The target is an esterase from Sulfolobaceae.

Target sequence: MMEEDFNNLLYKNEALFRFMGIKFTKVEKGYAEVTLDYKEELTRIGGMLHGAIIFASMDYAGSYAVKSLGVKDAFTIQFNILFMKQMKEQPFKFVARVIRHTRKYAYVEIEAYSKGELSAKGSGVWHIINDKE

Starting antibody Fv, numbered sequentially along each chain: VH: EVQLVQSGRGLVRPGGSLRLSCAASGFTLGSYAMSWVRQGPGMGLEWVSTIFRRTGVTYYVDSVKGRFTISRDNSKDTLFLHMTSLRAEDTAVYYCAKMAVDPYGNRYIDSWGQGTLVTVSS VL: DIVMTQSPSTLSASVGDRVTITCRASQSIYDELAWYQQKPGKAPKLLMYKASELHTGVPSRFSGSGSGTEFTLTISSLQTDDFATYYCQKTSGPPYTFGPGTKVEIK

Folding the sequences together gives this model.
Amino acid sequence: MMEEDFNNLLYKNEALFRFMGIKFTKVEKGYAEVTLDYKEELTRIGGMLHGAIIFASMDYAGSYAVKSLGVKDAFTIQFNILFMKQMKEQPFKFVARVIRHTRKYAYVEIEAYSKGELSAKGSGVWHIINDKE
Amino acid sequence: EVQLVQSGRGLVRPGGSLRLSCAASGFTLGSYAMSWVRQGPGMGLEWVSTIFRRTGVTYYVDSVKGRFTISRDNSKDTLFLHMTSLRAEDTAVYYCAKMAVDPYGNRYIDSWGQGTLVTVSS
Amino acid sequence: DIVMTQSPSTLSASVGDRVTITCRASQSIYDELAWYQQKPGKAPKLLMYKASELHTGVPSRFSGSGSGTEFTLTISSLQTDDFATYYCQKTSGPPYTFGPGTKVEIK
Repeated sequence: MMEEDFNNLLYKNEALFRFMGIKFTKVEKGYAEVTLDYKEELTRIGGMLHGAIIFASMDYAGSYAVKSLGVKDAFTIQFNILFMKQMKEQPFKFVARVIRHTRKYAYVEIEAYSKGELSAKGSGVWHIINDKE
Repeated sequence: EVQLVQSGRGLVRPGGSLRLSCAASGFTLGSYAMSWVRQGPGMGLEWVSTIFRRTGVTYYVDSVKGRFTISRDNSKDTLFLHMTSLRAEDTAVYYCAKMAVDPYGNRYIDSWGQGTLVTVSS
Repeated sequence: DIVMTQSPSTLSASVGDRVTITCRASQSIYDELAWYQQKPGKAPKLLMYKASELHTGVPSRFSGSGSGTEFTLTISSLQTDDFATYYCQKTSGPPYTFGPGTKVEIK
């Protein structure tokens, strides 16, 4: 399973991933779903997820949606988020879809859900790294 | 020395209400996440509810949502479980539990109260 | 929701035996697992957290291993004090679900 490989790699090598409690639950070509568990340490005053945590979750989802295309690596170049509702209640789910890509760039859209309600929407561009060049 | 001393033993009819209490000593209750865990007759442990220290956010096992309320009075270092609409399957020993946290925000129980028997029967 | 299971449900052993108890999660919980010991009529006690970290005061004959979906608790040389029921628990966030328990009995 592709998501198991990403989860194991990131858990071993990225303290941020481990700290946040992120888990890839579905990864398909150009698509990723991410969840995270509630942790008080991820919240701002008021008990909702911190905006930085929402961004980081969306960035993980987007990055691995791009990597699931079979590229060597990908870096976020630009990302924009609209925060629409506070994310207070589990499940926290982040869904990323590659909308269009070239050899060098991918445009990705990401949706964030709290208890099944659309709570944030993001879009961004990733720089694709391939073996050539 | 960390201690959790429970009271509120109860025998109650189905549909009834009961409040359990748990007095903490040897630590500041408001500095830790706190939980209730129950164990039915001849059964295993079941996590019931947690209240988090900083946010005051609460979580419940699905079977008790809307019926049970976890709360605390930090000035008295006391944890409560207010139970309503009690059912026969709520019969259990209820444990008050102090949660430690690791650097990654994972919480586990490092101290337990002695348990309070709650019996729900006609 | 993540389901926790344990095997065996009951285990018979003699003093001095090496005992291994297995806990399984229905989805990966990485290493975010705790183990508890409970004797009849008493509250549980913490043995281990983070799958393999021994709690202060727990004898070194207890050890834990595993990650992902499968975890083991091992008692290297069973003592009379170790006859008890052992529970695993998911610790990564609510729900903090317990396994059903493994009872270790005298043979």

All structures and effects described here are computed, and none has been confirmed by experiment.

Step 1 combines heavy-chain p.Arg107Lys with light-chain p.Tyr30Ile. Against the target, the variant is predicted to perform worse than the reference, initially the starting Fv. Lys107 in CDR-H3 preserves the salt bridges to target Glu40 and Glu41. Ile30 in CDR-L1 still meets target Tyr11 but gives up the tyrosine's contact with Asn7 and its hydrogen bond to the Ile22 backbone, the likelier cost.

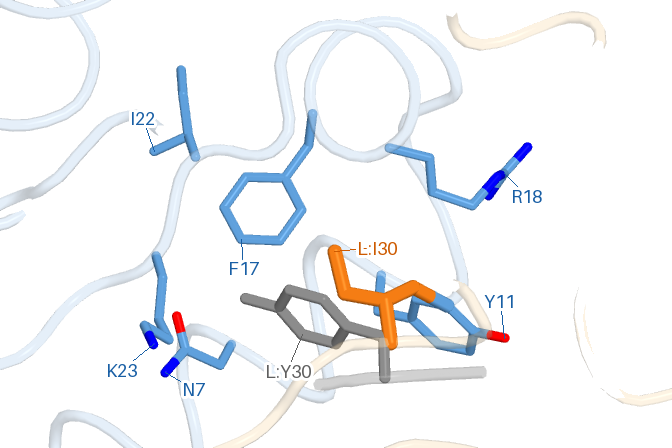
Light-chain p.Tyr30Ile near target Asn7, Tyr11 and Ile22, with the old side chain gray, the new one orange and target residues blue. Dashes in these pictures mark polar contacts in a single prediction; the text counts only contacts that most of the models share.

Step 2 introduces heavy-chain p.Phe52Lys and light-chain p.Pro94Thr. The change is predicted to hurt binding severely. In the reference, Phe52 in CDR-H2 lies against target Tyr38 and Glu40, while Pro94 in CDR-L3 touches Tyr38 and hydrogen-bonds through its backbone to Gln90. The variant cannot be placed reliably, perhaps because both rings beside Tyr38 give way to polar side chains.

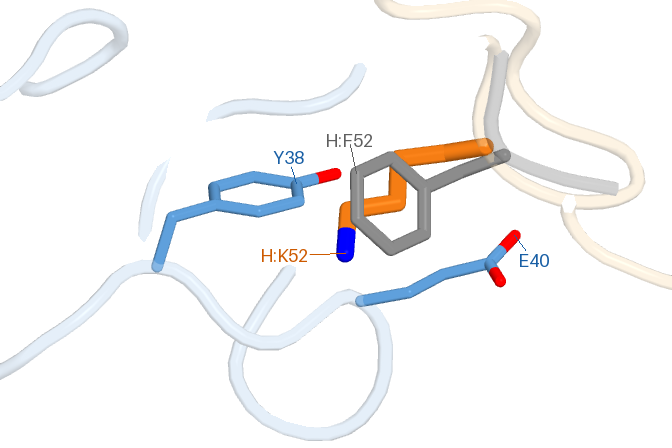
Heavy-chain p.Phe52Lys, overlaid on the earlier pose, with target Tyr38 and Glu40.

Step 3 pairs heavy-chain p.Gly105Pro and p.Arg107Tyr. Predicted engagement of the target intensifies, and the variant becomes the reference. Gly105 only grazes target Lys39 and Glu41, whereas Pro105 rests against Lys39 and forms a backbone hydrogen bond with it. Tyr107 trades the arginine's salt bridges for a hydrogen bond to Glu41. Proline may stiffen CDR-H3 in a useful shape, although neither substitution is tested alone.

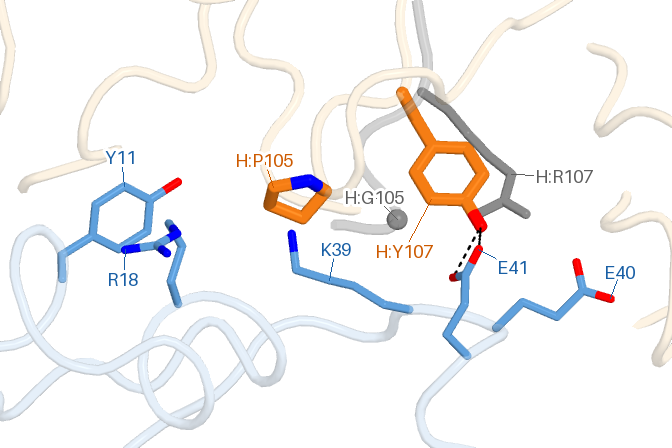
Heavy-chain p.Gly105Pro and p.Arg107Tyr with target Lys39, Glu40 and Glu41.

Step 4 makes light-chain p.Ser28Gln and p.Ser92Gly. The variant is predicted to outperform the reference and replaces it. Position 28 exchanges a backbone hydrogen bond to target Lys23 for a hydrogen bond to helical Glu4, plausibly through glutamine's longer reach. Gly92 in CDR-L3 loses the serine's bond to target Asp37 but keeps the backbone bond to Lys39, and light-chain Tyr30 gains contact with target Lys23.

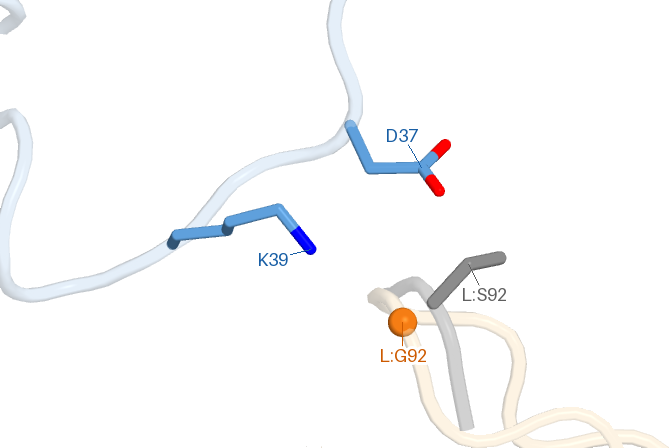
Light-chain p.Ser92Gly with target Asp37 and Lys39.

Step 5 tests heavy-chain p.Phe52Ile with light-chain p.Tyr30Asp. The change is expected to hurt binding greatly, and no dependable pose emerges. It removes the aromatic ring beside target Tyr38 and the tyrosine that now spans target Asn7, Tyr11, Ile22 and Lys23. A small, charged aspartate probably covers that surface poorly.

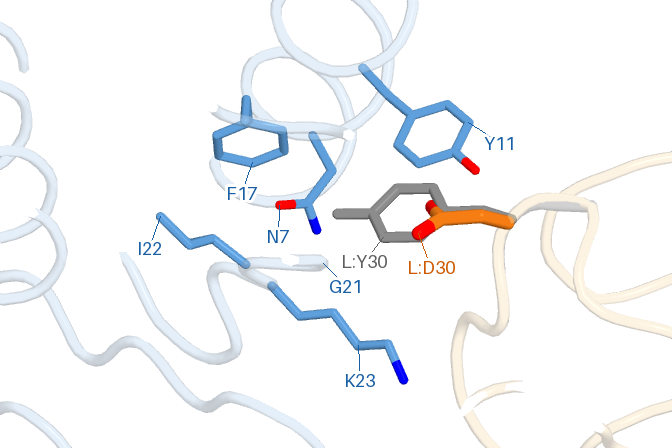
Light-chain p.Tyr30Asp, overlaid on the earlier pose, with target Asn7, Tyr11, Ile22 and Lys23.

Step 6 joins heavy-chain p.Tyr107Thr to light-chain p.Gly92Leu. Modelled engagement wanes sharply. Threonine appears too short to reach target Glu41 and makes no lasting contact. Leu92 touches target Gly21 but forfeits the backbone bond to Lys39, which also loses its salt bridge with light-chain Glu32.

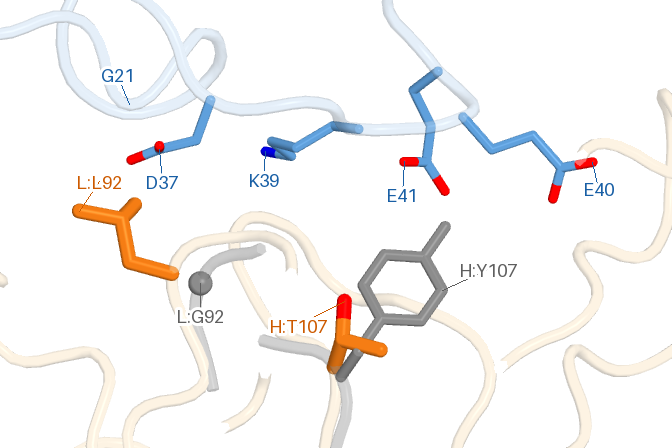
Heavy-chain p.Tyr107Thr and light-chain p.Gly92Leu with target Gly21, Lys39 and Glu41.

Step 7 combines heavy-chain p.Val101Leu and light-chain p.Gly92Phe. The variant is predicted to fall below the reference. Neither residue at position 101 holds onto the target. Phe92 leans on target Gly21 and Asp37 while the backbone bond to Lys39 disappears, suggesting that bulk here disturbs the fit.

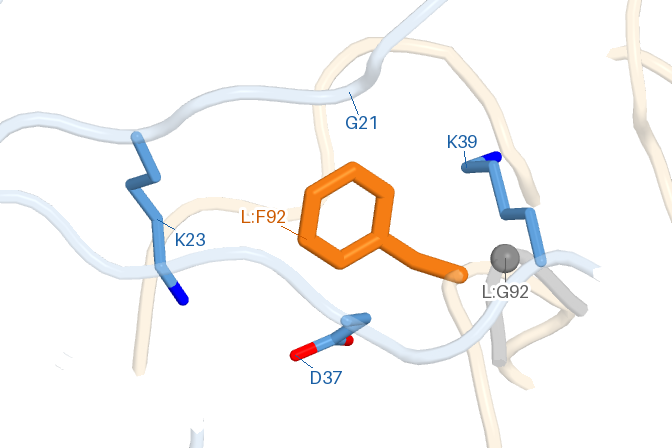
Light-chain p.Gly92Phe with target Gly21, Asp37 and Lys39.

Step 8 introduces heavy-chain p.Arg53Phe and light-chain p.Tyr30Trp. The change is predicted to hurt binding substantially. Phe53 in CDR-H2 loses the backbone hydrogen bond to target Glu40 and removes a positive charge near it. Trp30 keeps the Ile22 backbone bond and reaches target Phe17 but no longer hydrogen-bonds to Asn7, and light-chain Asp31 stops packing against target Tyr11. Either substitution could be responsible.

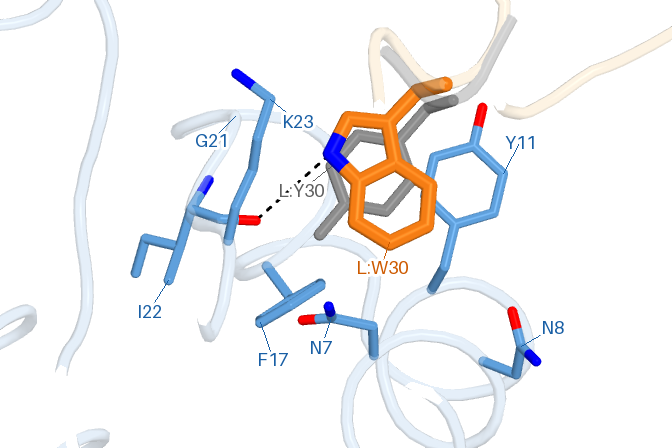
Light-chain p.Tyr30Trp with target Asn7, Tyr11, Phe17 and Ile22.

Step 9 pairs heavy-chain p.Tyr104Leu with light-chain p.Gly92Tyr. Computed engagement wanes. Tyr104 in CDR-H3 hydrogen-bonds to the backbone of target Phe19 and contacts Phe19, Lys39 and Glu41, whereas leucine only brushes Arg18 and Phe19. Tyr92 retains the Lys39 bond and adds contacts with target Gly21 and Asp37. As in step 7, however, light-chain Tyr30 leaves target Lys23, which may indicate crowding.

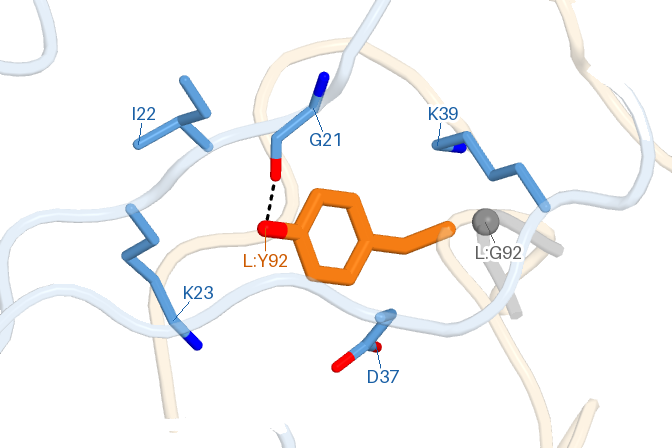
Light-chain p.Gly92Tyr with target Gly21, Lys23, Asp37 and Lys39.

Step 10 makes heavy-chain p.Tyr59Trp and light-chain p.Tyr30Thr. The variant is expected to perform worse than the reference. Trp59 in CDR-H2 maintains the contacts with target Tyr38 and Gln90. Thr30 still touches target Tyr11 and Lys23 but loses Asn7 and Ile22, so the smaller side chain is the more probable cause.

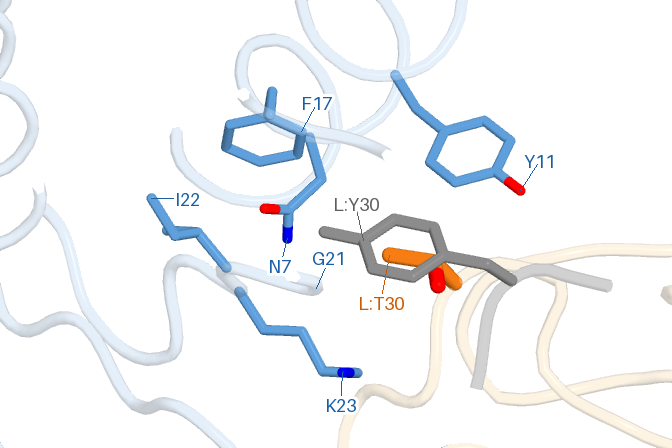
Light-chain p.Tyr30Thr with target Asn7, Tyr11, Ile22 and Lys23.

Step 11 tests heavy-chain p.Phe52Leu with light-chain p.Pro94Leu. The change is predicted to hurt binding markedly. Leu52 still meets target Tyr38 and Glu40, though it may not reproduce the fit of a flat ring. Leu94 stays against Tyr38 without proline's backbone bond to target Gln90, and heavy-chain Tyr59 also parts from Gln90.

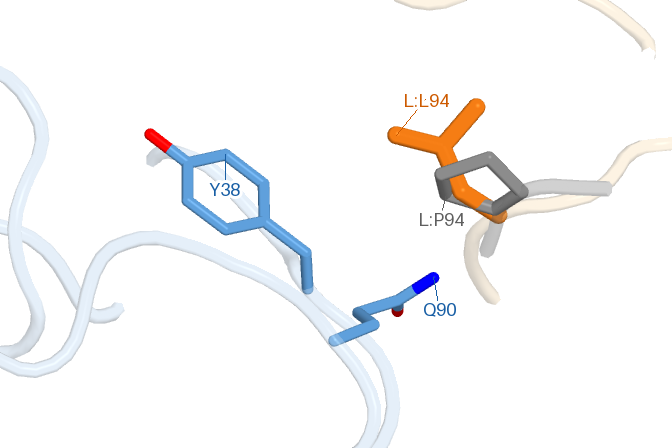
Light-chain p.Pro94Leu with target Tyr38 and Gln90.

Step 12 combines heavy-chain p.Val57Pro and p.Tyr104Phe. Predicted engagement persists essentially unchanged, and the reference is retained. Pro57 in CDR-H2 keeps the contact with target Tyr38 and adds Lys88. Phe104 remains against target Phe19 and Glu41 but loses Lys39 and the hydrogen bond to the Phe19 backbone, suggesting that the hydroxyl is dispensable.

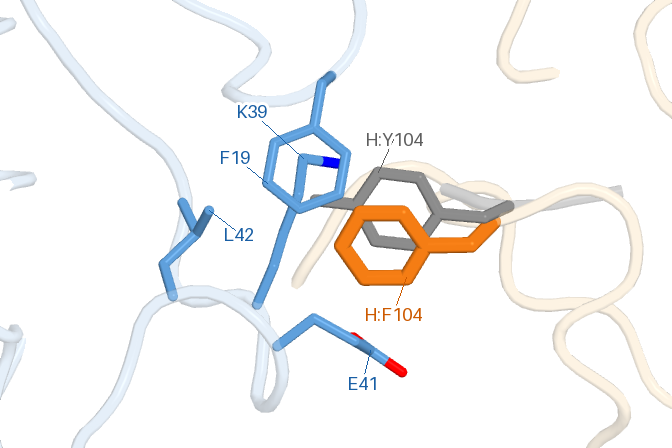
Heavy-chain p.Tyr104Phe with target Phe19, Lys39 and Glu41.

Step 13 introduces heavy-chain p.Val57Arg and p.Pro105Gly. The variant is predicted to perform far worse than the reference. Arg57 keeps target Tyr38 and bonds to the Lys88 backbone, albeit bringing its charge toward a lysine. Gly105 surrenders the packing against target Lys39, and light-chain Gly92 loses its bond to that residue. Together with step 3, this is consistent with proline steadying the interface around Lys39.

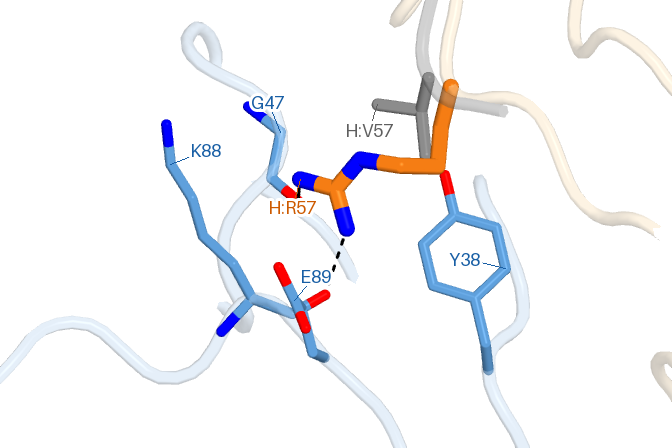
Heavy-chain p.Val57Arg with target Tyr38 and Lys88.

Step 14 pairs light-chain p.Glu32Asp with p.Gly92Tyr. The change is expected to hurt binding severely. Tyr92 makes the same contacts as in step 9. The shorter Asp32 in CDR-L1 escapes a like-charge approach to target Asp37 but loses the salt bridge to Lys39. The steeper decline than in step 9 hints that this bridge outweighs the repulsion.

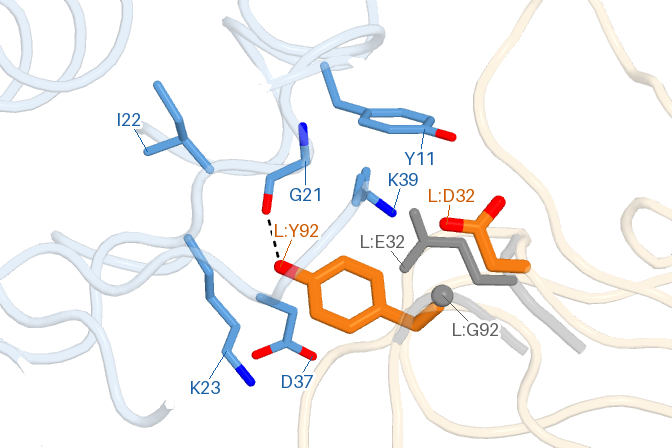
Light-chain p.Glu32Asp and p.Gly92Tyr with target Gly21, Asp37 and Lys39.

Step 15 makes heavy-chain p.Phe52Tyr and p.Tyr59Val. Modelled engagement remains about level, so the reference stands. Tyr52 preserves the contacts with target Tyr38 and Glu40, while Val59 lets go of Tyr38 and Gln90. An aromatic ring thus seems more important at position 52 than at 59.

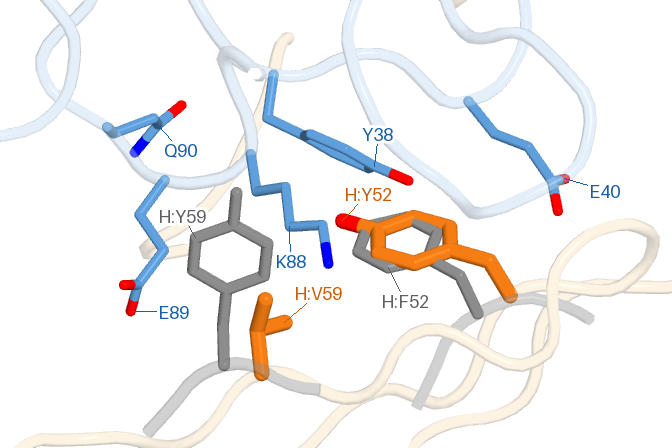
Heavy-chain p.Phe52Tyr and p.Tyr59Val with target Tyr38, Glu40 and Gln90.

Step 16 joins heavy-chain p.Val101Tyr to light-chain p.Pro94Tyr. The variant is predicted to trail the reference. Tyr101 scarcely reaches target Glu41. Tyr94 keeps proline's contacts and engages target Gln90 more extensively, but heavy-chain Val57 loses target Tyr38 and heavy-chain Tyr59 loses Gln90. The larger ring may displace its neighbours.

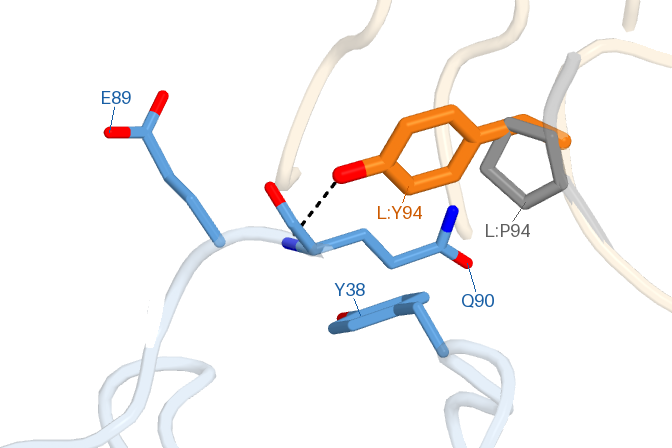
Light-chain p.Pro94Tyr with target Tyr38 and Gln90.

Step 17 combines heavy-chain p.Tyr104Ser and light-chain p.Tyr30His. The change is predicted to help binding, and the variant becomes the reference. His30 drops the hydrogen bond to target Asn7 but keeps the one to the Ile22 backbone, and it lies against Asn7, Tyr11, Phe17 and Lys23. Tryptophan makes the same contacts in step 8, so these alone do not explain the gain. Ser104 gives up the tyrosine's contacts and only skims target Arg18 and Phe19, while heavy-chain Pro105 and Asn106 gain hydrogen bonds to target Lys39, possibly because CDR-H3 has more room to settle.

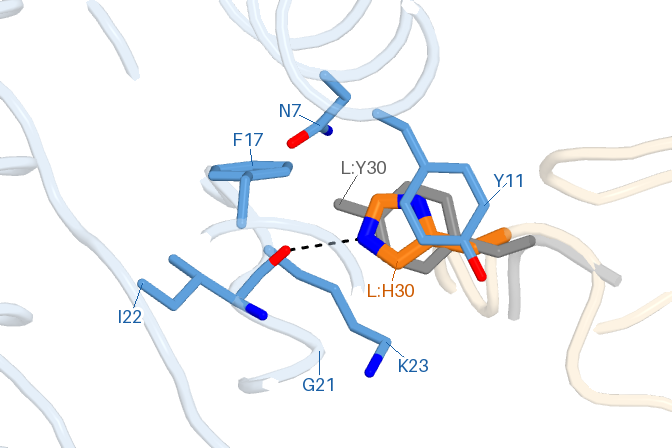
Light-chain p.Tyr30His with target Asn7, Tyr11, Phe17, Ile22 and Lys23.

This variant is the best overall and is predicted to bind far better than the starting Fv, with a confidently modelled interface. It carries heavy-chain p.Tyr104Ser, p.Gly105Pro and p.Arg107Tyr, and light-chain p.Ser28Gln, p.Tyr30His and p.Ser92Gly.

Final sequence: VH: EVQLVQSGRGLVRPGGSLRLSCAASGFTLGSYAMSWVRQGPGMGLEWVSTIFRRTGVTYYVDSVKGRFTISRDNSKDTLFLHMTSLRAEDTAVYYCAKMAVDPSPNYYIDSWGQGTLVTVSS VL: DIVMTQSPSTLSASVGDRVTITCRASQQIHDELAWYQQKPGKAPKLLMYKASELHTGVPSRFSGSGSGTEFTLTISSLQTDDFATYYCQKTGGPPYTFGPGTKVEIK

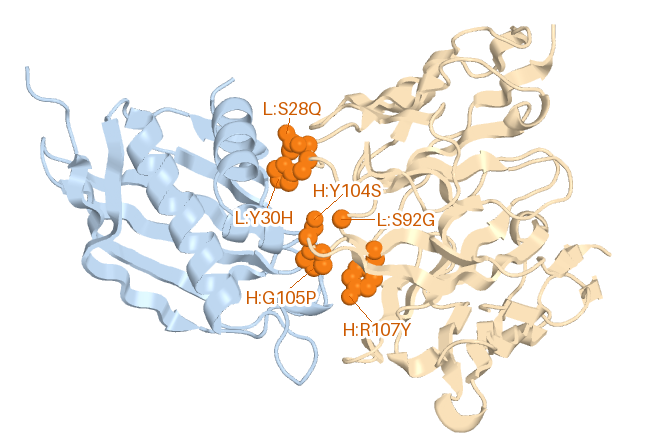
The final complex, with the target pale blue, the binder pale orange and side chains that differ from the start as orange spheres.

Because the substitutions come in pairs, preferences at single positions are inferences. The predictions favor a binder centred on the target stretch from Asp37 to Glu41. Target Tyr38 is best flanked by an aromatic residue at heavy-chain 52 and proline at light-chain 94, and target Glu40 by backbone hydrogen bonds from heavy-chain Arg53 and Arg54. Target Lys39 is best served by proline at heavy-chain 105, glutamate at light-chain 32 and glycine at light-chain 92. Heavy-chain 107 suits a long hydrogen-bond donor such as tyrosine facing target Glu41, whereas heavy-chain 59 and 104 can do without a ring.

Around target Tyr11 and Ile22, the predictions favor histidine or tyrosine at light-chain 30, bonded to the Ile22 backbone, with glutamine at light-chain 28 reaching target Glu4. They disfavor non-aromatic residues at heavy-chain 52 or light-chain 30, shorter side chains at heavy-chain 107 or light-chain 32, and replacing either proline. Bulk at light-chain 92 is also disfavored, even when it adds contacts.